# Mutational analysis of a minibinder against a Parcubacteria phosphatase-domain protein

The target was the tyrosine specific protein phosphatases domain-containing protein from the Parcubacteria group.

Target sequence: MLQPLISLICEKLYLGNAAAATDKDIINRYAIKKIFSVTDNWKHRPDERFCADLEIEQKILPISDEPFTGYDKVLVENIFPWIKKGLEAERGVLIHCAAGASRSPSATMAYLVWSGMVSPEDSIVMVLVAHPCAAPDIGVLKSFFKTINSDIPDIDMVEKIFKKRRNQMWWKFLINL

Starting minibinder sequence: MRRKYSREEVEEFVASIEDPETRRYVERVLAGYRRRIGGRVPGQFDNVVEYLRRLHDAGDREEIELLAELLDR

A model of the two together, with the target as the first chain:
Amino acid sequence: MLQPLISLICEKLYLGNAAAATDKDIINRYAIKKIFSVTDNWKHRPDERFCADLEIEQKILPISDEPFTGYDKVLVENIFPWIKKGLEAERGVLIHCAAGASRSPSATMAYLVWSGMVSPEDSIVMVLVAHPCAAPDIGVLKSFFKTINSDIPDIDMVEKIFKKRRNQMWWKFLINL
Amino acid sequence: MRRKYSREEVEEFVASIEDPETRRYVERVLAGYRRRIGGRVPGQFDNVVEYLRRLHDAGDREEIELLAELLDR
């Protein structure tokens, strides 16, 4: 039902939805070798057989699209360094969730800040510009930023953008993509 | 598909914006993005130009203003 959505964020780092993460042609086209699945629903991520067949390393953060706690160590000490190593080795990395609109954009923003590549402000703008369907739940983004000891800058402004996208304009961009 | 924009095309876009306030915000986004992001990640400047054109065509001055404010940080 949902169309595959995948966006290049920076060299070899892709952001997408479940349809993209389970699409063999997309995985091969972008040479994806690492998949970070940000979802508690097994139906919204590639299973072990798919990953084994395509020689994909998968890590899973099993969260719903709601604020969370308790994953600081997993993200900061395990998942984010694993992503960084993949990118440094020039391997394609996909961060995805179900729709590609909230959990995976938030994780991507947090990764970019954690890696030292950009500020929190820049991570938000960069993902919003590169991935038109990005419209995170503000509490989910706050949860991710908390894991890296960051705050959401100008949170009322940021939330306004996210809500506007959910309501009206970015569905038109999705159809045109 | 990502479109590439020449310097002239960007200048023509900015000049086409009739509202001086909106034009000023667009200029701030372009300058901030080029300085902080566009030089680090190939193709990202063209992406922000395309995105700003879409926002302007849709009359979404509020999102343009918010982007400018975020980039001023």

All structures and binding outcomes described here were predicted by computation rather than measured.

1. The first candidate combined Ile37→Arg in the binder's second helix with Leu71→Asp in its fourth. In the starting design, the initial reference, Ile37 rested against target Asp122 and Met126, and Leu71 against target Val125. Predicted binding was much weaker, and both mutations were discarded. No reliable complex could be modelled. Placing charges at largely nonpolar contacts was a plausible cause, although the two effects could not be separated.

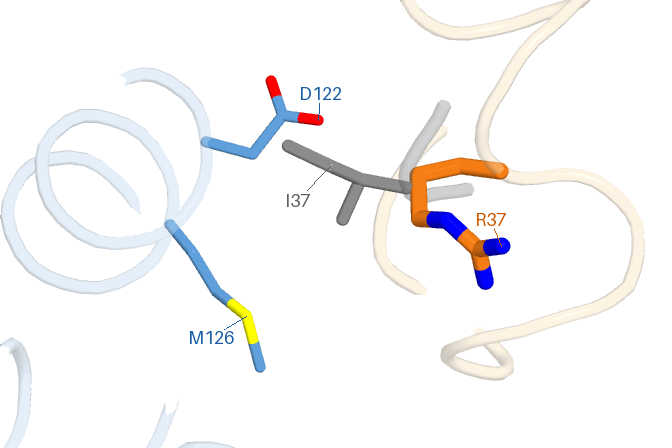
Ile37→Arg near target Asp122 and Met126, with the old side chain in gray, the new one in orange and target residues in blue. Dashes in these pictures mark polar contacts in a single prediction; the description keeps to bonds found in a majority of the models.

2. Leu67→Arg replaced a fourth-helix leucine that touched target Val125. The candidate was far inferior by the score and was dropped. Its placement on the target was uncertain, but a charged side chain probably could not substitute for leucine on this hydrophobic surface.

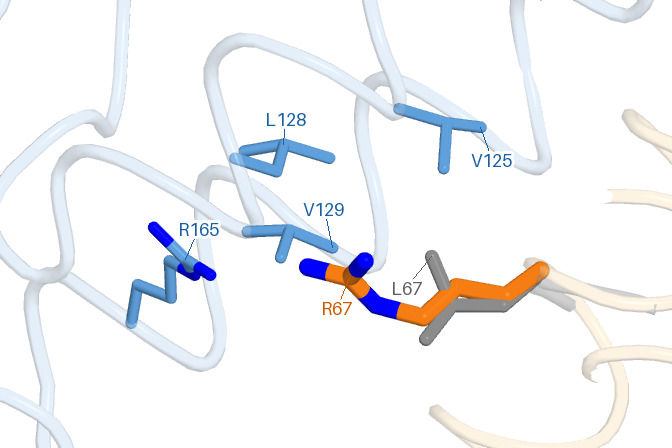
Leu67→Arg, superimposed on the earlier design's pose, with target Val125, Leu128, Val129 and Arg165.

3. Ile37→Leu and Gly38→Ala altered neighbours in the second helix. Ile37 contacted target Asp122 and Met126, whereas Gly38 had no stable partner. Predicted binding was stronger, and this candidate became the reference. Leu37 kept both contacts and added target Val125, while binder Arg40 settled against target Met117. Leucine may have fitted the surface better, and both mutations may have stabilised the helix, so neither could be credited alone.

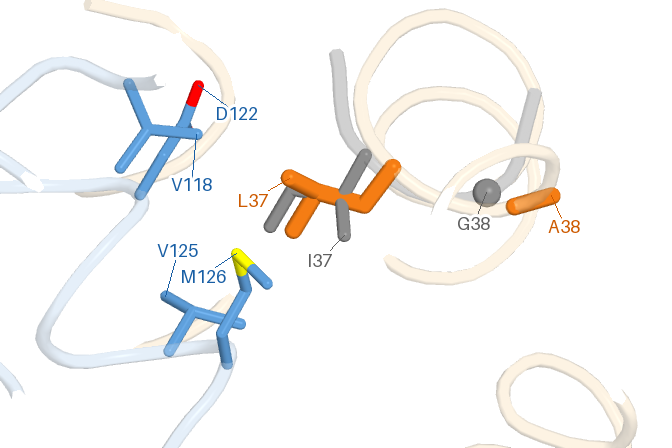
Ile37→Leu and Gly38→Ala with target Val118, Asp122, Val125 and Met126.

4. Leu71→Lys changed a fourth-helix residue that lay against target Val125. Predicted binding became much weaker, so leucine was retained. Lys71 only grazed target Glu121, and binder Leu37 also lost its contact with Val125. A new salt bridge from binder Arg36 to Glu121 apparently could not make up for the lost hydrophobic packing.

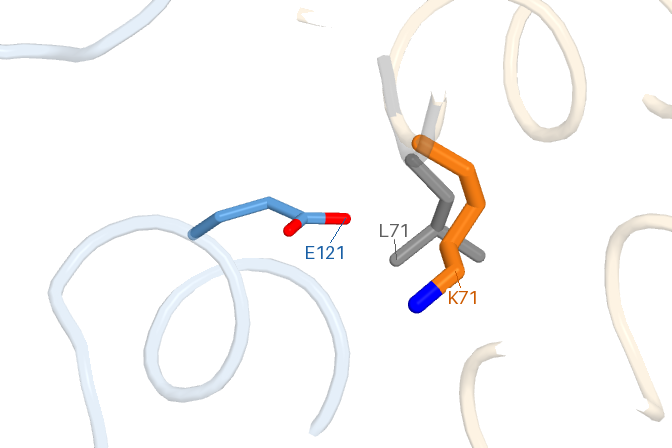
Leu71→Lys beside target Glu121, with the old binder superimposed on the new pose.

5. Glu69→Asp and Leu71→Ile were tested together in the fourth helix, where Glu69 brushed target Met157 and Leu71 contacted target Val125. The pair was inferior by the score and was not kept. Asp69 lay against Met157, but Ile71 only skimmed target Asp122, and binder Leu37 again lost Val125. This suggested that shape mattered at position 71 as well as hydrophobicity, although Asp69 may have contributed.

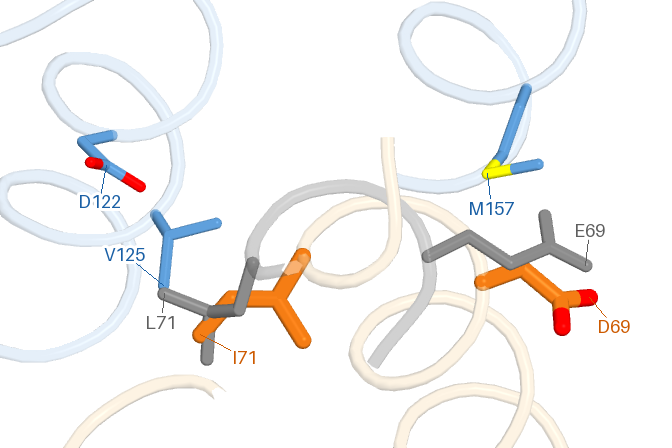
Leu71→Ile and Glu69→Asp with target Asp122, Val125 and Met157.

6. Arg40→Val replaced a second-helix arginine that touched target Met117, Val118 and Met126 and hydrogen-bonded to the Met117 backbone. The candidate proved superior by the score and became the reference. Val40 kept contact with Met117 and Val118 without the hydrogen bond, while binder Tyr33 lost target Val125 and Val129. The contacts alone did not explain the gain; a compact nonpolar residue may have been less costly to bury than a flexible, charged one.

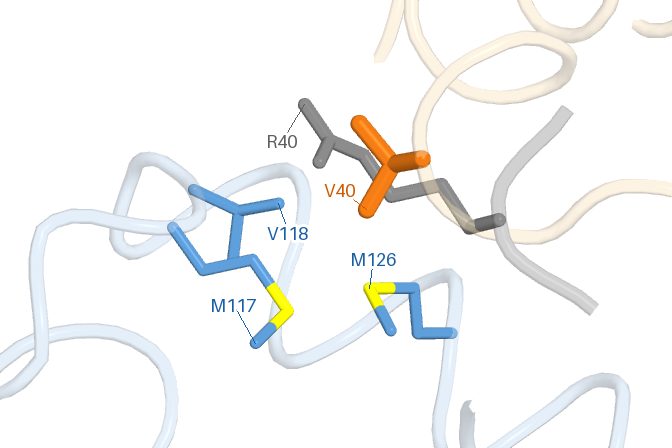
Arg40→Val with target Met117, Val118 and Met126.

7. Arg36→Glu reversed the charge of a second-helix residue that formed a salt bridge with target Asp122. Much weaker predicted binding followed, and the reference stood. Glu36 lay near the equally negative Asp122, the binder shifted, and its Leu37 left target Val125 and Met126. Replacing attraction with repulsion probably disrupted the adjacent packing.

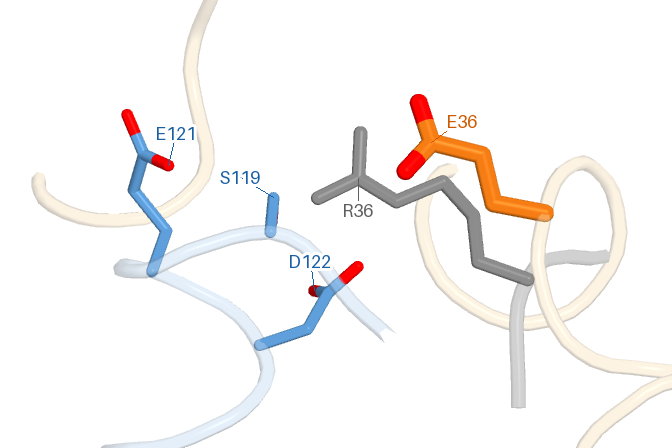
Arg36→Glu with target Ser119, Glu121 and Asp122.

8. This candidate paired Tyr51→Trp in the third helix with Leu66→Met in the fourth. Tyr51 touched target Val129 and hydrogen-bonded to target Arg165, while Leu66 lay against target Met157, Val158 and Ile161. By the score it was far inferior, and it was set aside. Trp51 contacted target Val129, Pro132 and Arg165 without the hydrogen bond, and Met66 exchanged Val158 for target Lys160. Either the bulkier ring or the more flexible methionine could have been responsible.

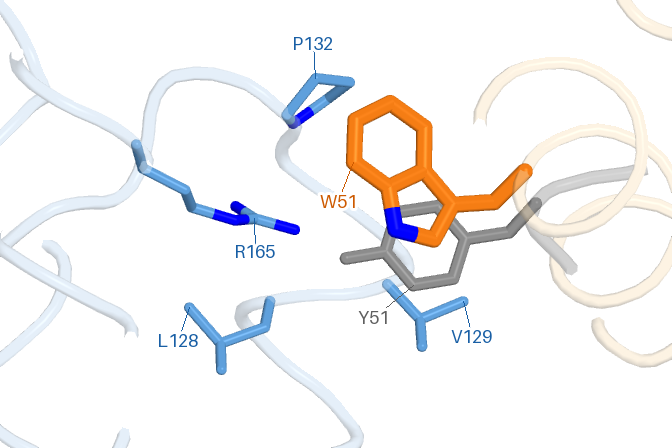
Tyr51→Trp with target Leu128, Val129, Pro132 and Arg165.

9. Leu67→Phe placed an aromatic ring at a fourth-helix contact with target Val125. Binding was predicted to be much weaker, and leucine stayed. Phe67 reached target Val125, Leu128, Val129 and Ile161, but the binder moved and its Leu37 lost target Val125 and Met126. The larger side chain appeared to gain local contacts at the expense of the second helix.

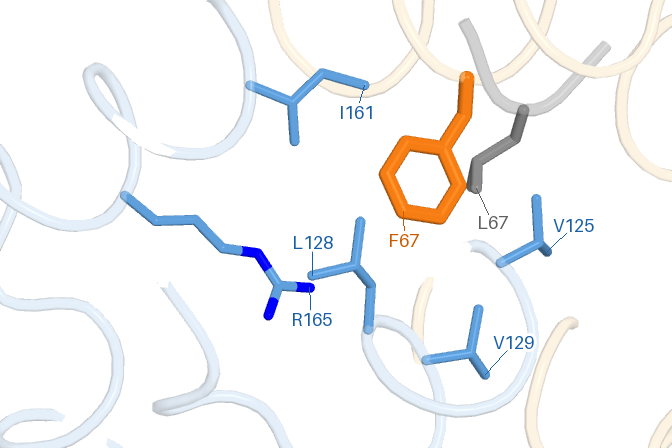
Leu67→Phe with target Val125, Leu128, Val129, Ile161 and Arg165.

10. Gln44→Met changed a binder loop residue that made only marginal contact with target Leu8. The result was far inferior by the score and was not carried forward. Met44 lay on target Met126 and Val129, while binder Leu37 lost target Val125 and binder Val40 lost target Val118. Methionine may have competed with the second helix for the same patch.

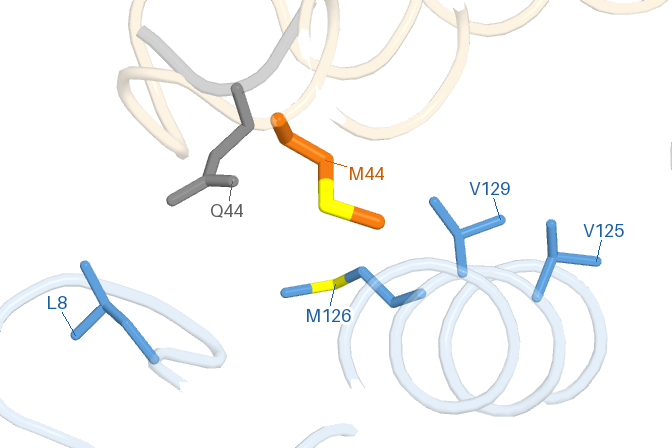
Gln44→Met with target Leu8, Val125, Met126 and Val129.

11. Leu37→Asn was combined with Glu65→Ser in the fourth helix. Leu37 had covered target Asp122, Val125 and Met126, whereas Glu65 scarcely reached target Met157. Predicted binding was much weaker, leaving the reference unchanged. Neither new residue held a stable contact, and the binder shifted. Loss of the nonpolar leucine was the likelier cause, although it was not tested alone.

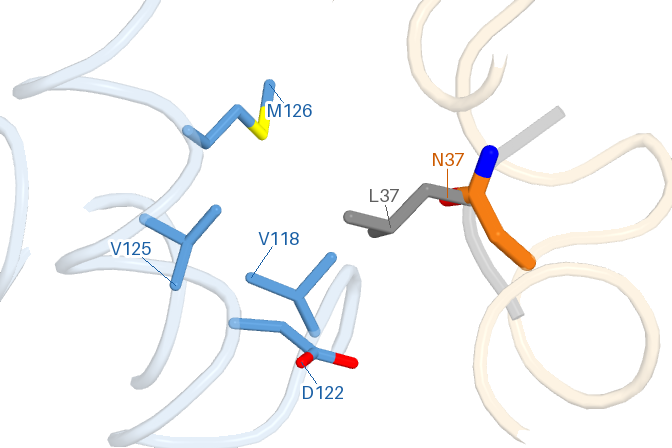
Leu37→Asn with target Val118, Asp122, Val125 and Met126.

12. Tyr5→Phe changed a binder loop residue with no persistent target contact, and Leu37→Ala shortened the side chain facing target Asp122, Val125 and Met126. This candidate was inferior by the score and was rejected. Phe5 remained without a partner, Ala37 only brushed target Met117, and the binder moved. Alanine was probably too small to replace leucine, though an effect of Phe5 could not be excluded.

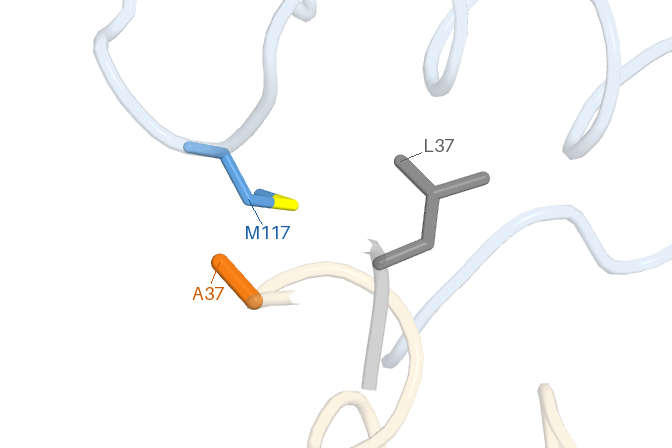
Leu37→Ala near target Met117, with the old binder superimposed on the new pose.

13. Glu62→Gln and Leu70→Tyr both lay in the fourth helix. Glu62 formed salt bridges with target Lys160 and Lys164, and Leu70 sat among target Glu121, Ile124, Val125 and Pro153. The pair gave much weaker predicted binding and was discarded. Gln62 touched Lys164 but formed neither bridge. Tyr70 exchanged Ile124 and Pro153 for target Asp154, Met157, Val158 and Ile161 as the binder shifted. Lost charge pairing, an oversized ring or both may have been responsible.

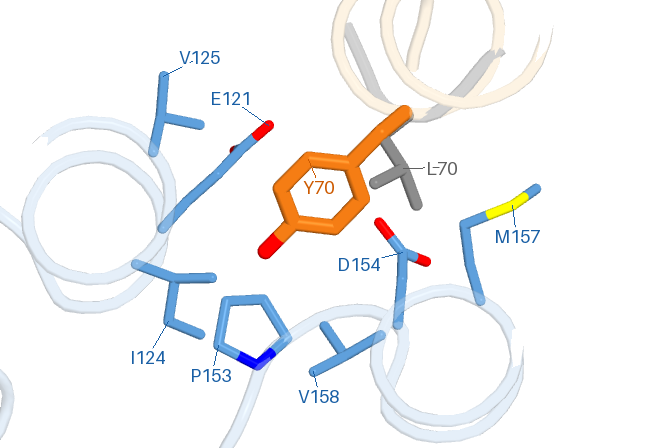
Leu70→Tyr with target Glu121, Ile124, Val125, Pro153, Asp154, Met157 and Val158, with the old binder superimposed on the new pose.

14. Glu63→Trp and Leu66→Tyr introduced two rings into the fourth helix. Glu63 touched target Ile161 and paired with target Arg165, while Leu66 contacted target Met157, Val158 and Ile161. The candidate was far inferior by the score, and neither mutation was kept. Trp63 met target Leu128, Arg165 and Trp170, and Tyr66 retained leucine's partners, but binder Leu67 lost target Val125. The missing salt bridge and crowding were both plausible causes.

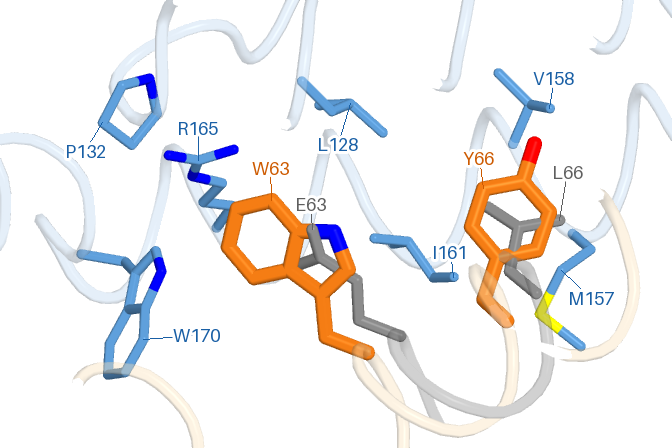
Glu63→Trp and Leu66→Tyr with target Leu128, Pro132, Met157, Val158, Ile161, Arg165 and Trp170.

15. Arg36→Tyr was paired with Arg73→Val at the binder's C-terminus. Arg36 formed a salt bridge with target Asp122, while Arg73 formed one with target Asp154 and touched target Glu121. Predicted binding was much weaker, so both arginines remained. In the shifted complex, Tyr36 merely grazed target Met126 and Val73 kept only Glu121. Losing both bridges probably removed useful attraction to this acidic region, although their separate contributions were unresolved.

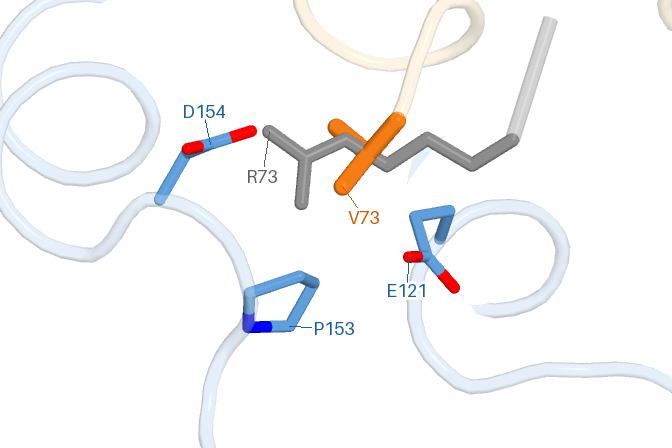
Arg73→Val with target Glu121, Pro153 and Asp154.

16. Tyr51→Gln and Leu70→Lys were introduced together. Tyr51 engaged target Val129 and Arg165, and Leu70 contacted target Glu121, Ile124, Val125 and Pro153. Far inferior by the score, the candidate was dropped. No dependable binding arrangement emerged to explain this. Lysine may have been poorly tolerated in the mostly nonpolar site, but glutamine could also have contributed.

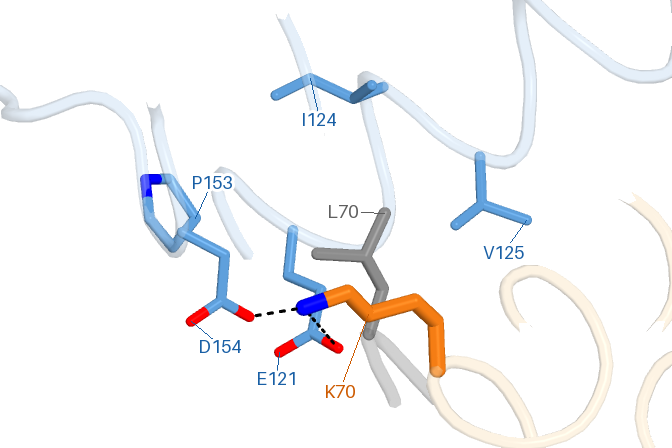
Leu70→Lys with target Glu121, Ile124, Val125, Pro153 and Asp154.

17. Tyr51→Ala removed the third-helix ring that touched target Val129 and hydrogen-bonded to target Arg165. Predicted binding was stronger, and the mutation joined the reference. Ala51 still contacted Val129, and binder Arg54 came to rest against target Pro132. The hydrogen bond thus appeared dispensable, and a small nonpolar side chain may have let the helix sit more closely.

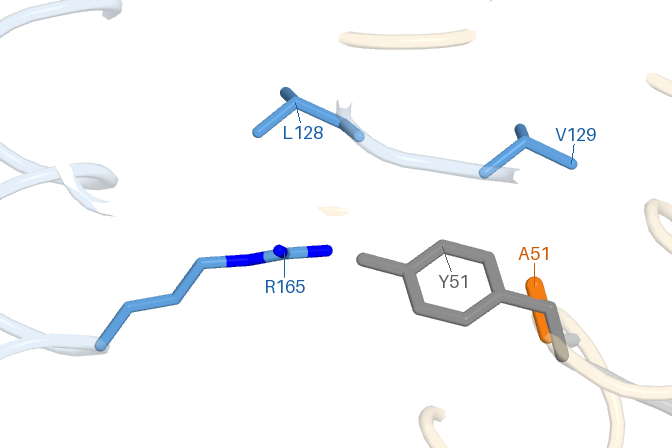
Tyr51→Ala with target Leu128, Val129 and Arg165.

The best design overall was candidate 17, which carried Ile37→Leu, Gly38→Ala, Arg40→Val and Tyr51→Ala. It was far superior to the starting design by the score, and its interface was predicted with confidence.

Final sequence: MRRKYSREEVEEFVASIEDPETRRYVERVLAGYRRRLAGVVPGQFDNVVEALRRLHDAGDREEIELLAELLDR

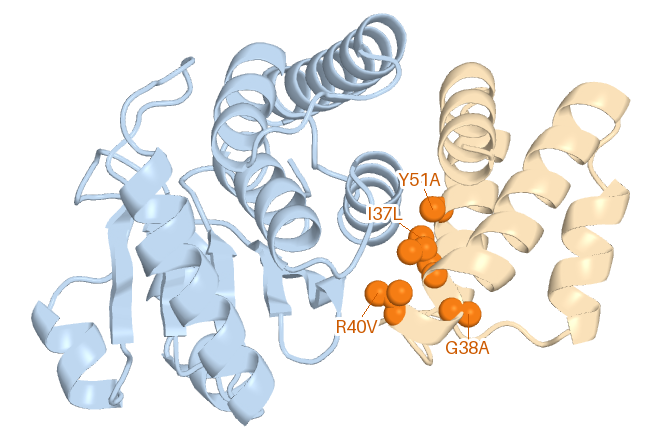
The whole final complex, with the target in pale blue, the binder in pale orange and side chains that differ from the start as orange spheres.

Taken together, the predictions favoured aliphatic side chains of moderate size around target Val125. Binder Leu37, Leu67, Leu70 and Leu71 converged on that residue, while binder Leu66 covered target Met157, Val158 and Ile161. Single mutations supported leucine at positions 67 and 71, whereas the evidence at 37, 66 and 70 came from pairs. Smaller nonpolar residues were preferred nearby: valine at binder position 40, against target Met117, Val118 and Met126, and alanine at 51, against target Val129.

Around this core, the predictions favoured complementary charges, most clearly binder Arg36 opposite target Asp122. Paired mutations were also consistent with keeping binder Arg73 near target Glu121 and Asp154, and binder Glu62 and Glu63 opposite target Lys160 and Arg165. The predictions disfavoured charged or polar replacements for the core leucines, aromatic rings in their place, an acidic residue at binder position 36 and methionine at 44. Extra local contacts were a poor guide to predicted binding when they came at the cost of the packing made by binder Leu37 and Val40.